Biochemist: The target is a DUF3347 domain-containing protein from Cytophagales.

Target sequence: MKKLIALLGLTLILTSCGSGAKETKQETATESANPVESYLAIKDALVKTDAAEASKAAKAFLKSNSNQKLDSSLETIANTSDVKIQRQAFETLSMEMYEVVKANNNETPLYKQYCPMAFNNQGAYWLAAEEEVNNPYFGDLMLHCGSVEEVIQ

Starting binder: SEIARIKRKYREAGRRQWQRYMRKRRRILARAGELSREELEEELRELREEAFNNVMEDEDKMLAQIAALQ

Here is the predicted structure of the unmutated complex.
């Protein structure tokens, strides 16, 4: 290690930052029209009970969205600051997105999750990229309410 | 920030409500052999309704506290 070589040759490995340099391009993936990633941004905002962030994420999704069936739900989420209204529209969006992802081949699994308590025991679904239940209809008030009902791949 | 503190307070309350719900649910299921299918579903439904109402009341309180800071 006093060989300083470690510093040199091995910090060249730090040029693995080459991969990192590409993240800037990926961070602007909104123009890539990845509907799953856009959907998950809304979900994550609702998990935090952050109506402003949910609205912002829905507006971003609308800009890149090519599937007109999603427009009504997205517009509802985008155009209010009321998290309860956003969550009602988000359940509809979740069911619409489920049909979208079922129709496509997914490189990584998605998890269809369900909480029987949502909307006064009506029950509600959502999609997540992780198995851990983080409930977007309750957020921190009942974060782990739910179970994985289907793995979509 | 104060908003973050309020959210943490209600996250902790929510965790406790979830644990209580699960405990009550286990007690109902332990008596399932004494109940008809309809009676069991009704008890589980009433438990979910109680839990939902408590959580919605807490959410309203949390949002009101956050709004008062703004």
């Amino acid at each position: 290690m006093k060989k300083l070589i470690a510093l040199l040759g091995l910090t060249l490995i730090l040029t693995s930052c080459g991969s990192g340099a590409k993240e800037t391009k990926q961070e602007t993936a909104t123009e890539s029209a990845n509907p799953v990633e856009s959907y998950l941004a809304i979900k994550d905002a609702l998990v935090k009970t952050d109506a402003a962030e949910a609205s912002k994420a829905a507006k971003a999704f609308l800009k890149s969205n090519s599937n007109q069936k999603l427009d009504s739900s997205l517009e509802t989420i985008a155009n209010t600051s009321d998290v309860k209204i956003q969550r009602q529209a988000f359940e509809t969006l979740s069911m619409e997105m489920y049909e979208v992802v079922k129709a496509n081949n997914n490189e990584t699994p998605l998890y269809k999750q369900y909480c029987p308590m949502a909307f006064n025991n009506q029950g509600a679904y959502w999609l997540a990229a992780e198995e851990e239940v983080n409930n977007p209809y309750f957020g921190d008030l009942m974060l782990h309410c739910g179970s994985v009902e289907e793995v979509i791949q | 920030s104060e908003i973050a503190r309020i959210k943490r307070k209600y996250r902790e309350a929510g965790r406790r409500q979830w644990q209580r719900y699960m405990r009550k649910r286990r007690r109902i299921l332990a008596r399932a052999g004494e109940l008809s299918r309809e009676e069991l579903e009704e008890e589980l439904r009433e438990l979910r309704e109680e839990a939902f109402n408590n959580v919605m009341e807490d959410e309203d309180k949390m949002l009101a506290q956050i709004a008062a800071l703004q």

All structures and effects on binding here are computed, not measured.

What happens with asparagine in place of the binder's Arg11 and aspartate in place of Asn53?

Structural biologist: Predicted affinity falls sharply, and the binder has no reliable placement. Arg11, on helix 1, forms a salt bridge with the target's Asp140, whereas Asn53, on helix 2, makes no lasting contact. Losing the bridge is a plausible cause, though the new negative charge could also matter.

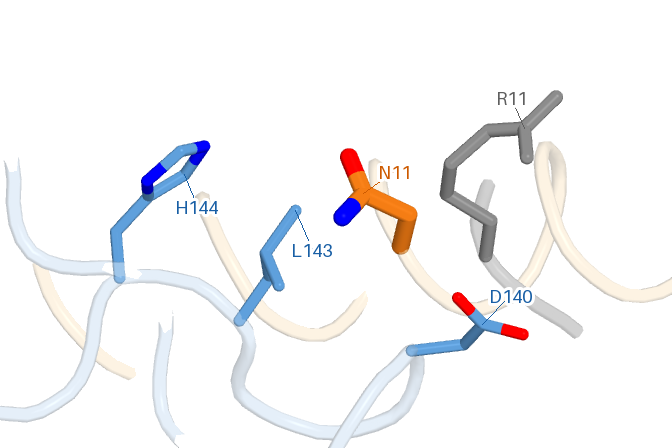
Asparagine in place of Arg11 near target Asp140, with the old side chain gray, the new one orange and target residues blue. In every panel, a dashed line is a polar contact in that particular model; the text counts only contacts that most of the models share.

Biochemist: What about methionine in place of the binder's Tyr10, lysine in place of Glu49 and aspartate in place of Glu59?

Structural biologist: The modelled interaction gets much weaker, leaving the pose uncertain. Originally, Tyr10 rests on target Leu141, Glu49 grazes target Asn120 and Asn121, and Glu59 pairs with target Arg87. Aspartate may be too short for that pairing, but the three effects cannot be separated.

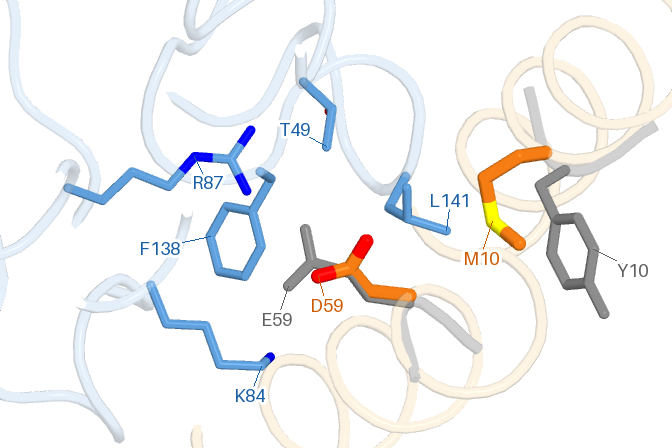
Aspartate in place of Glu59 and methionine in place of Tyr10, overlaid on the earlier pose near target Arg87 and Leu141.

Biochemist: And phenylalanine in place of the binder's Arg48?

Structural biologist: That is expected to hurt badly. Arg48, on helix 2, lies against target Pro116 and Met117, and with phenylalanine no dependable pose emerges. A rigid, uncharged ring seems a poor substitute for a flexible, charged chain along this loop.

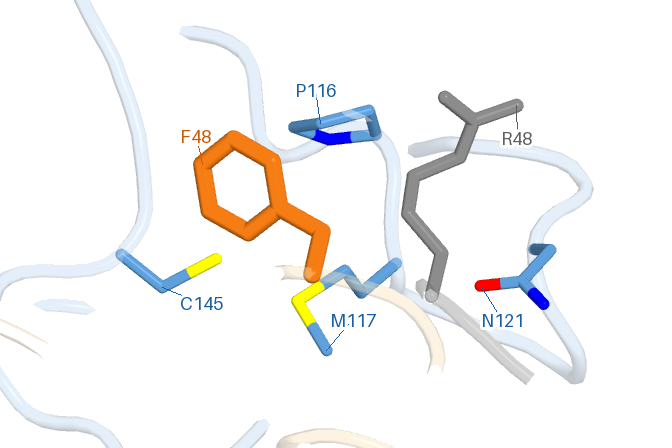
Phenylalanine in place of Arg48, beside target Pro116 and Met117.

Biochemist: Suppose the binder has tyrosine in place of both Trp18 and Glu59?

Structural biologist: Predicted affinity falls a long way, with no clear pose. Trp18, on helix 1, spans target Met142, His144 and Cys145, which a smaller ring may cover less well. Replacing Glu59 also removes the charge that pairs with target Arg87. Either could be responsible.

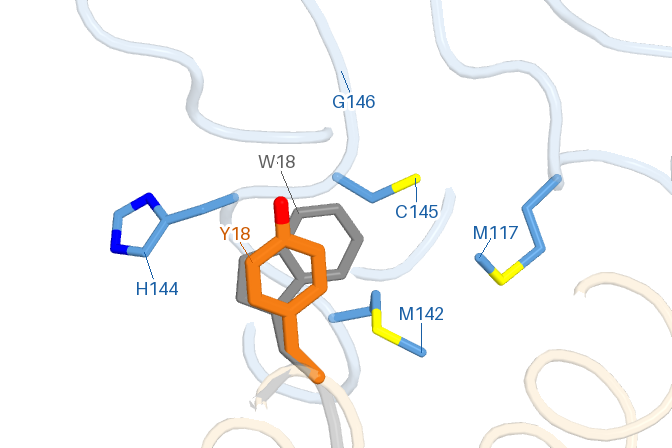
Tyrosine in place of Trp18, overlaid on the earlier pose near target Met142, His144 and Cys145.

Biochemist: How about tryptophan in place of the binder's Phe52, isoleucine in place of Val55 and lysine in place of Glu59?

Structural biologist: Together they are expected to hurt greatly, and the binder's position becomes uncertain. Phe52 nestles among target Met117, Phe119, Asn120 and Phe138, and Val55 against target Phe138, Leu141 and Met142. Larger side chains might crowd this patch, while lysine could repel target Arg87.

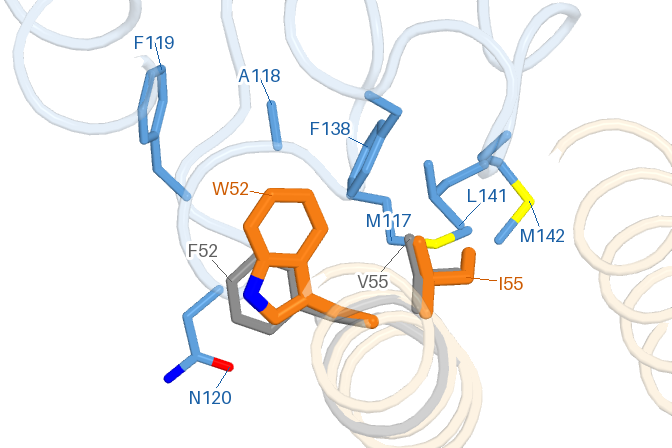
Tryptophan in place of Phe52 and isoleucine in place of Val55, overlaid on the earlier pose near target Phe119, Phe138 and Leu141.

Biochemist: What comes of aspartate in place of the binder's Arg15 and tyrosine in place of Glu49?

Structural biologist: Predicted affinity rises, so both changes carry forward in the best design so far. Tyrosine lies against target Asn120 and Asn121, which glutamate only grazes, perhaps because a ring offers their amides a broader surface. Asp15 brushes target His144, whereas Arg15 has no lasting contact. Either change could supply the gain.

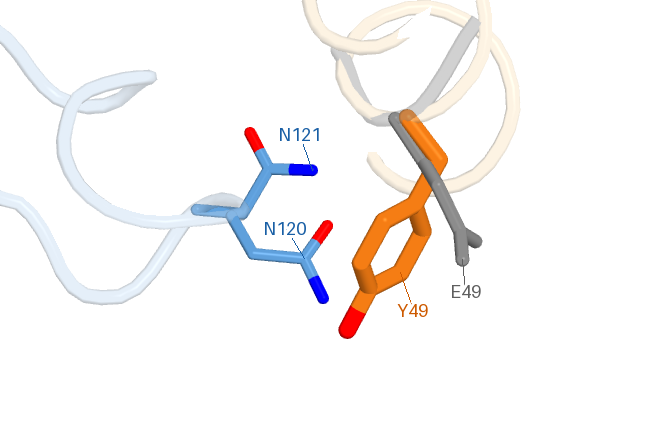
Tyrosine in place of Glu49, beside target Asn120 and Asn121.

Biochemist: On that binder, what about lysine in place of Arg11 and glycine in place of Glu59?

Structural biologist: The modelled interaction gets weaker. Lys11 still touches target Asp140, but the salt bridges to it and to target Arg87 disappear. Glycine merely skims target Leu141 and may loosen the helix. The binder's Lys7, Tyr10 and Tyr49 lose contacts too.

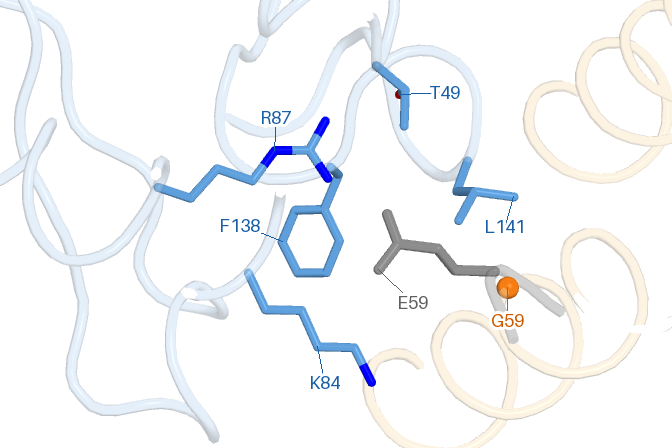
Glycine in place of Glu59, near target Lys84, Arg87 and Leu141.

Biochemist: And glutamate in place of the binder's Arg37, phenylalanine in place of Arg48 and tyrosine in place of Phe52?

Structural biologist: Predicted affinity falls steeply. Tyr52 gains a hydrogen bond to the backbone of target Asn120, and position 37 stays out of contact. Phe48 leaves target Pro116 for Asn120 and Asn121, while the binder's Tyr49 loses both asparagines, suggesting that the rings compete.

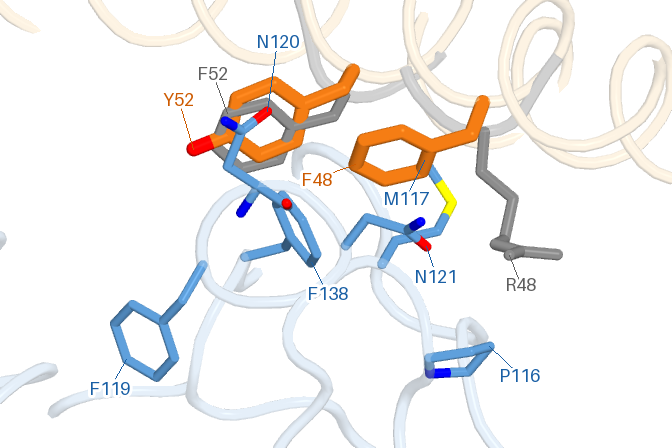
Tyrosine in place of Phe52 and phenylalanine in place of Arg48, near target Met117, Asn120 and Asn121.

Biochemist: What does phenylalanine in place of Arg48 do alone, on the best design so far?

Structural biologist: The modelled interaction again gets far weaker, with no trustworthy pose. Arginine's fit against target Pro116 and Met117 appears to matter whether the binder has glutamate or tyrosine at 49, so competing rings cannot be the whole explanation.

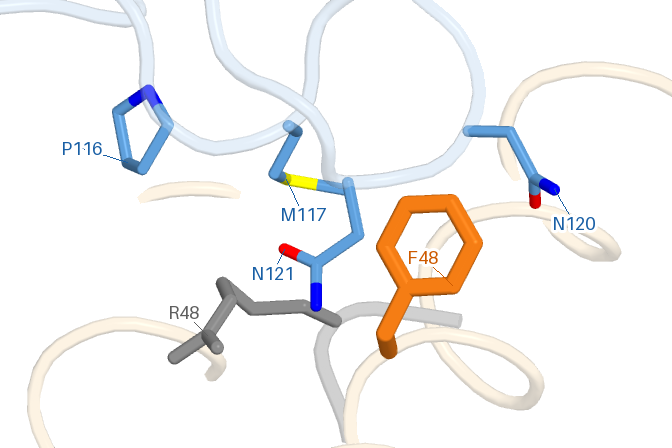
Phenylalanine in place of Arg48, near target Pro116, Met117 and Asn120.

Biochemist: What if that change comes with lysine in place of the binder's Arg11 and glutamate in place of Tyr49?

Structural biologist: This design is expected to suffer a large fall in affinity, and its pose is unresolved. It gives up the arginine paired with target Asp140 and the ring against target Asn120 and Asn121, though Phe48 alone could account for the result.

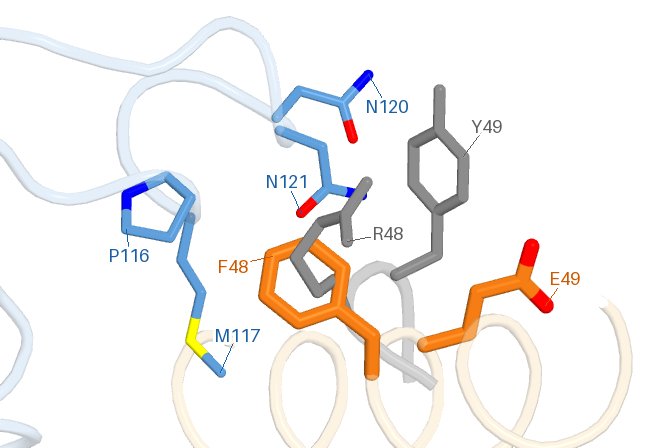
Phenylalanine in place of Arg48 and glutamate in place of Tyr49, near target Pro116, Met117, Asn120 and Asn121.

Biochemist: How about isoleucine in place of the binder's Trp18, arginine in place of Tyr49 and leucine in place of Phe52?

Structural biologist: They are expected to hurt severely, and no convincing pose remains. Three aromatic side chains go at once, from around target Met142, Asn121 and Phe138 respectively. Lost packing surface is a likely reason, but each one's share is unknown.

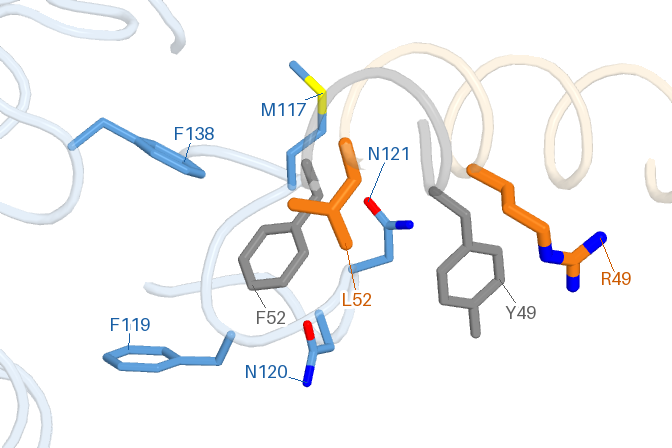
Leucine in place of Phe52 and arginine in place of Tyr49, near target Phe119, Asn120 and Phe138.

Biochemist: And isoleucine in place of the binder's Arg11, tryptophan in place of Phe52 and arginine in place of Asp58?

Structural biologist: Predicted affinity falls. Ile11 touches target Asp140 without a salt bridge, and the binder's Tyr10 leaves target Leu141, which position 58 still only grazes. Trp52 additionally reaches target Ala118, and the binder's Arg48 and Glu59 gain polar links to target Asn121 and Lys84, respectively. Added contacts evidently need not mean a better design.

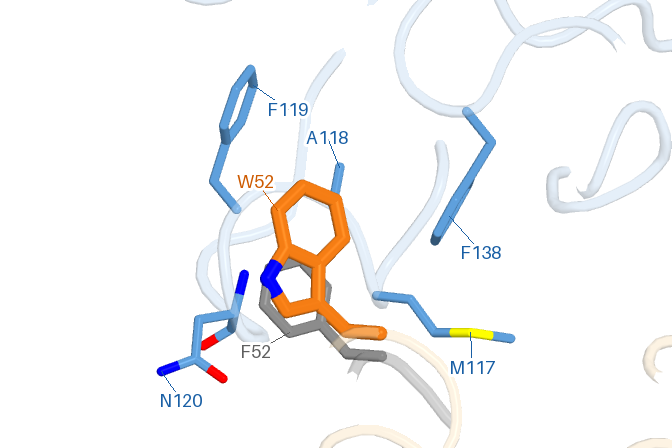
Tryptophan in place of Phe52, near target Ala118, Phe119, Asn120 and Phe138.

Biochemist: What about leucine in place of the binder's Arg48?

Structural biologist: The modelled interaction gets weaker, though less so than with phenylalanine. Leucine keeps target Pro116 and Met117 and adds Asn121, but the binder's Lys7, Tyr10 and Tyr49 lose contacts. Arginine's length or charge may help seat the whole binder.

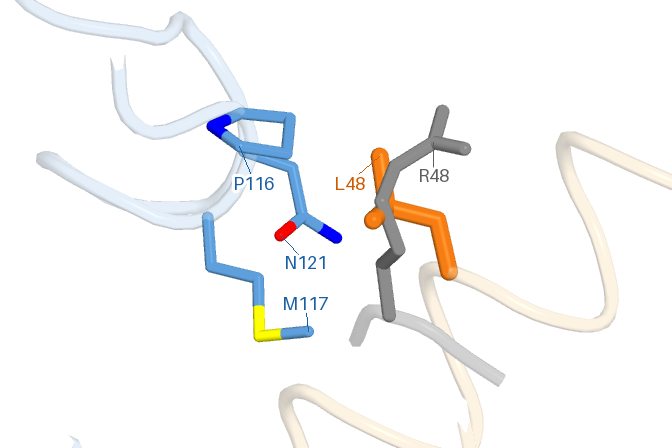
Leucine in place of Arg48, beside target Pro116, Met117 and Asn121.

Biochemist: And just glutamate in place of the binder's Arg37?

Structural biologist: Predicted affinity stays about level. Neither side chain at this helix 2 position keeps contact with the target, which probably explains why reversing the charge matters little. The change is not kept.

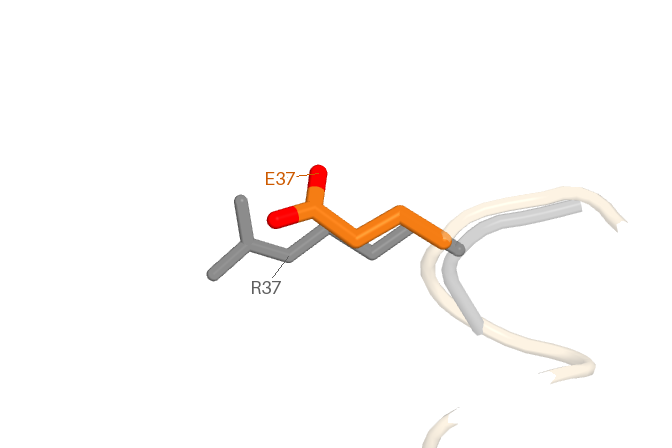
Glutamate in place of Arg37, with no target residue close enough to draw.

Biochemist: What happens with tyrosine in place of the binder's Leu44 and phenylalanine in place of Arg48?

Structural biologist: The pair is expected to hurt a great deal, leaving no settled pose. Leu44 makes no regular target contact, so suspicion falls on replacing the arginine against target Pro116 and Met117.

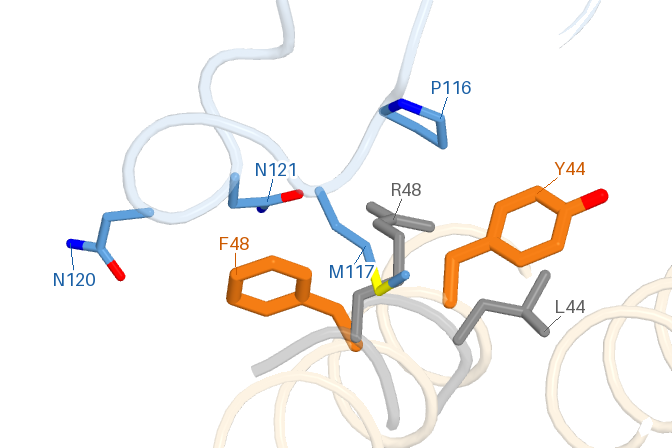
Phenylalanine in place of Arg48 and tyrosine in place of Leu44, shown with target Pro116 and Met117.

Biochemist: And tyrosine in place of the binder's Phe52, by itself?

Structural biologist: The modelled interaction gets stronger, making this the best design so far. The ring keeps its contacts with target Phe119, Asn120 and Phe138 and gains a hydrogen bond to the Asn120 backbone. The added hydroxyl probably supplies a polar anchor without sacrificing packing, a benefit apparently masked earlier by Phe48.

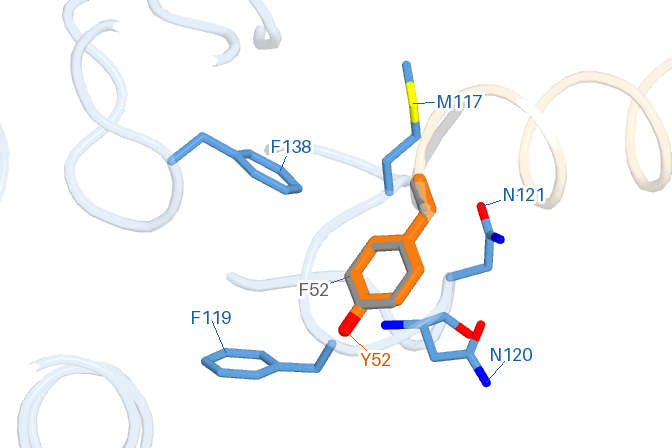
Tyrosine in place of Phe52, beside target Phe119, Asn120 and Phe138.

Biochemist: With Tyr52 kept in the binder, what about glutamate in place of both Arg25 and Tyr49, and phenylalanine in place of Arg48?

Structural biologist: Predicted affinity falls heavily. Phe48 touches target Met117 and Asn121 but lacks arginine's contact with Pro116 and its hydrogen bond to Asn121. Glu49 only skims the target's Asn120 and Asn121, and position 25 has no lasting contact either way. The losses along that loop seem the likeliest cause.

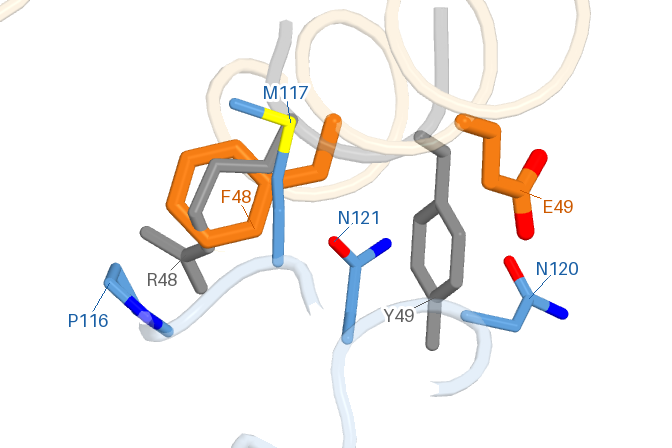
Phenylalanine in place of Arg48 and glutamate in place of Tyr49, near target Pro116, Asn120 and Asn121.

Biochemist: What does tyrosine in place of the binder's Leu44 do alone?

Structural biologist: The modelled interaction is essentially unchanged. Neither residue at this helix 2 site steadily engages the target, and the best design so far stands.

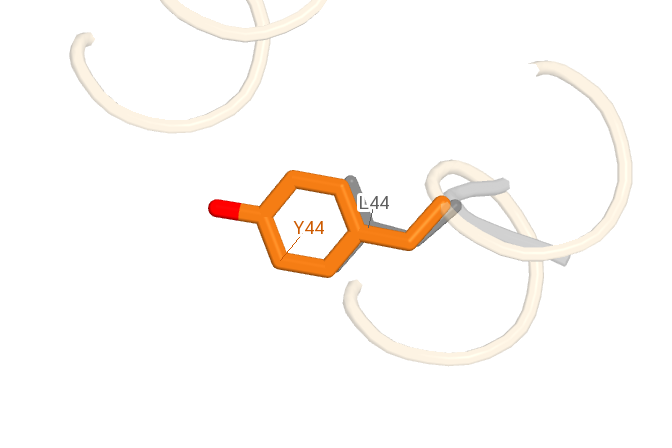
Tyrosine in place of Leu44, with no target residue close enough to draw.

Biochemist: And lysine in place of the binder's Arg11, tyrosine in place of Leu44 and leucine in place of Asp58?

Structural biologist: That combination is expected to help, and all three are kept. The contacts do not explain why. Lys11 touches target Asp140 without the salt bridge, Tyr44 stays out of contact, Leu58 grazes target Leu141 as aspartate does, and the binder's Tyr10 loses its contact there. Tyr44 alone is neutral, but neither of the other changes is isolated.

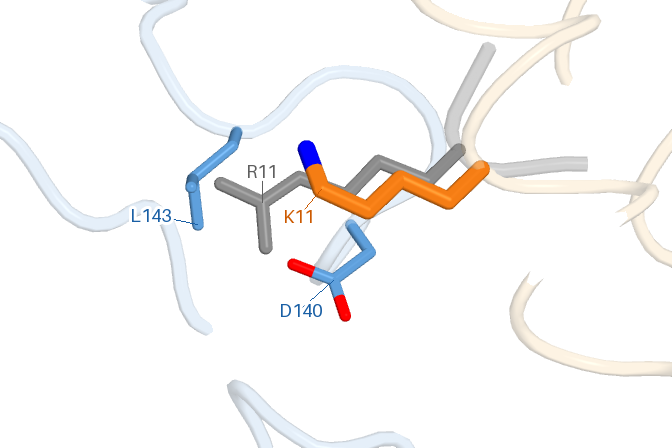
Lysine in place of Arg11, near target Asp140 and Leu143.

Biochemist: Which design is best overall?

Structural biologist: That one, with predicted affinity far above the start. It carries Lys11, Asp15, Tyr44, Tyr49, Tyr52 and Leu58.

Final binder: SEIARIKRKYKEAGDRQWQRYMRKRRRILARAGELSREELEEEYRELRYEAYNNVMELEDKMLAQIAALQ

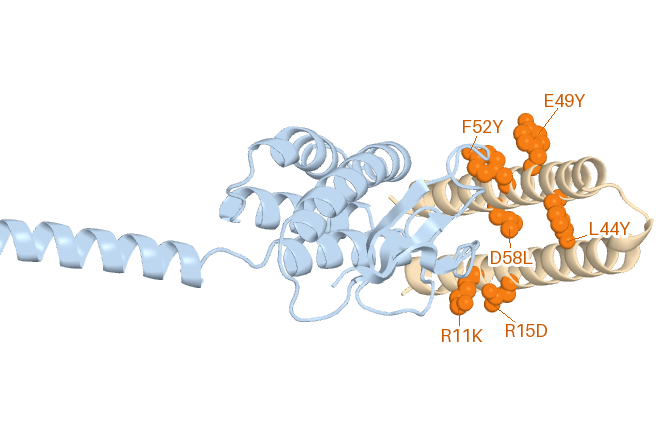
The whole final complex, with the target pale blue, the binder pale orange and side chains that differ from the start as orange spheres.

Biochemist: So what does this target want from a binder?

Structural biologist: The predictions favor aromatic and hydrophobic packing against its loops, flanked by charged contacts. The clearest preferences are tyrosine at binder position 52, lying on target Phe119 and Phe138 while bonding to the Asn120 backbone, and arginine at 48, along target Pro116 and Met117. Tyrosine at 49 and tryptophan at 18 also look favorable, though that evidence comes from combined changes.

In the final model, the binder's Tyr21 and Ala51 cover target Met117, its Val55 and Met62 meet target Leu141, and its Lys7 bonds to the backbone of target Lys48 and Thr49. Acidic residues at binder positions 59 and 60 complement target Lys84 and Arg87, while a salt bridge to target Asp140 appears dispensable.

The predictions argue against leucine and especially phenylalanine at binder position 48, and against removing several interface rings together. Every design that replaces Glu59 also fares worse, although always with other changes alongside.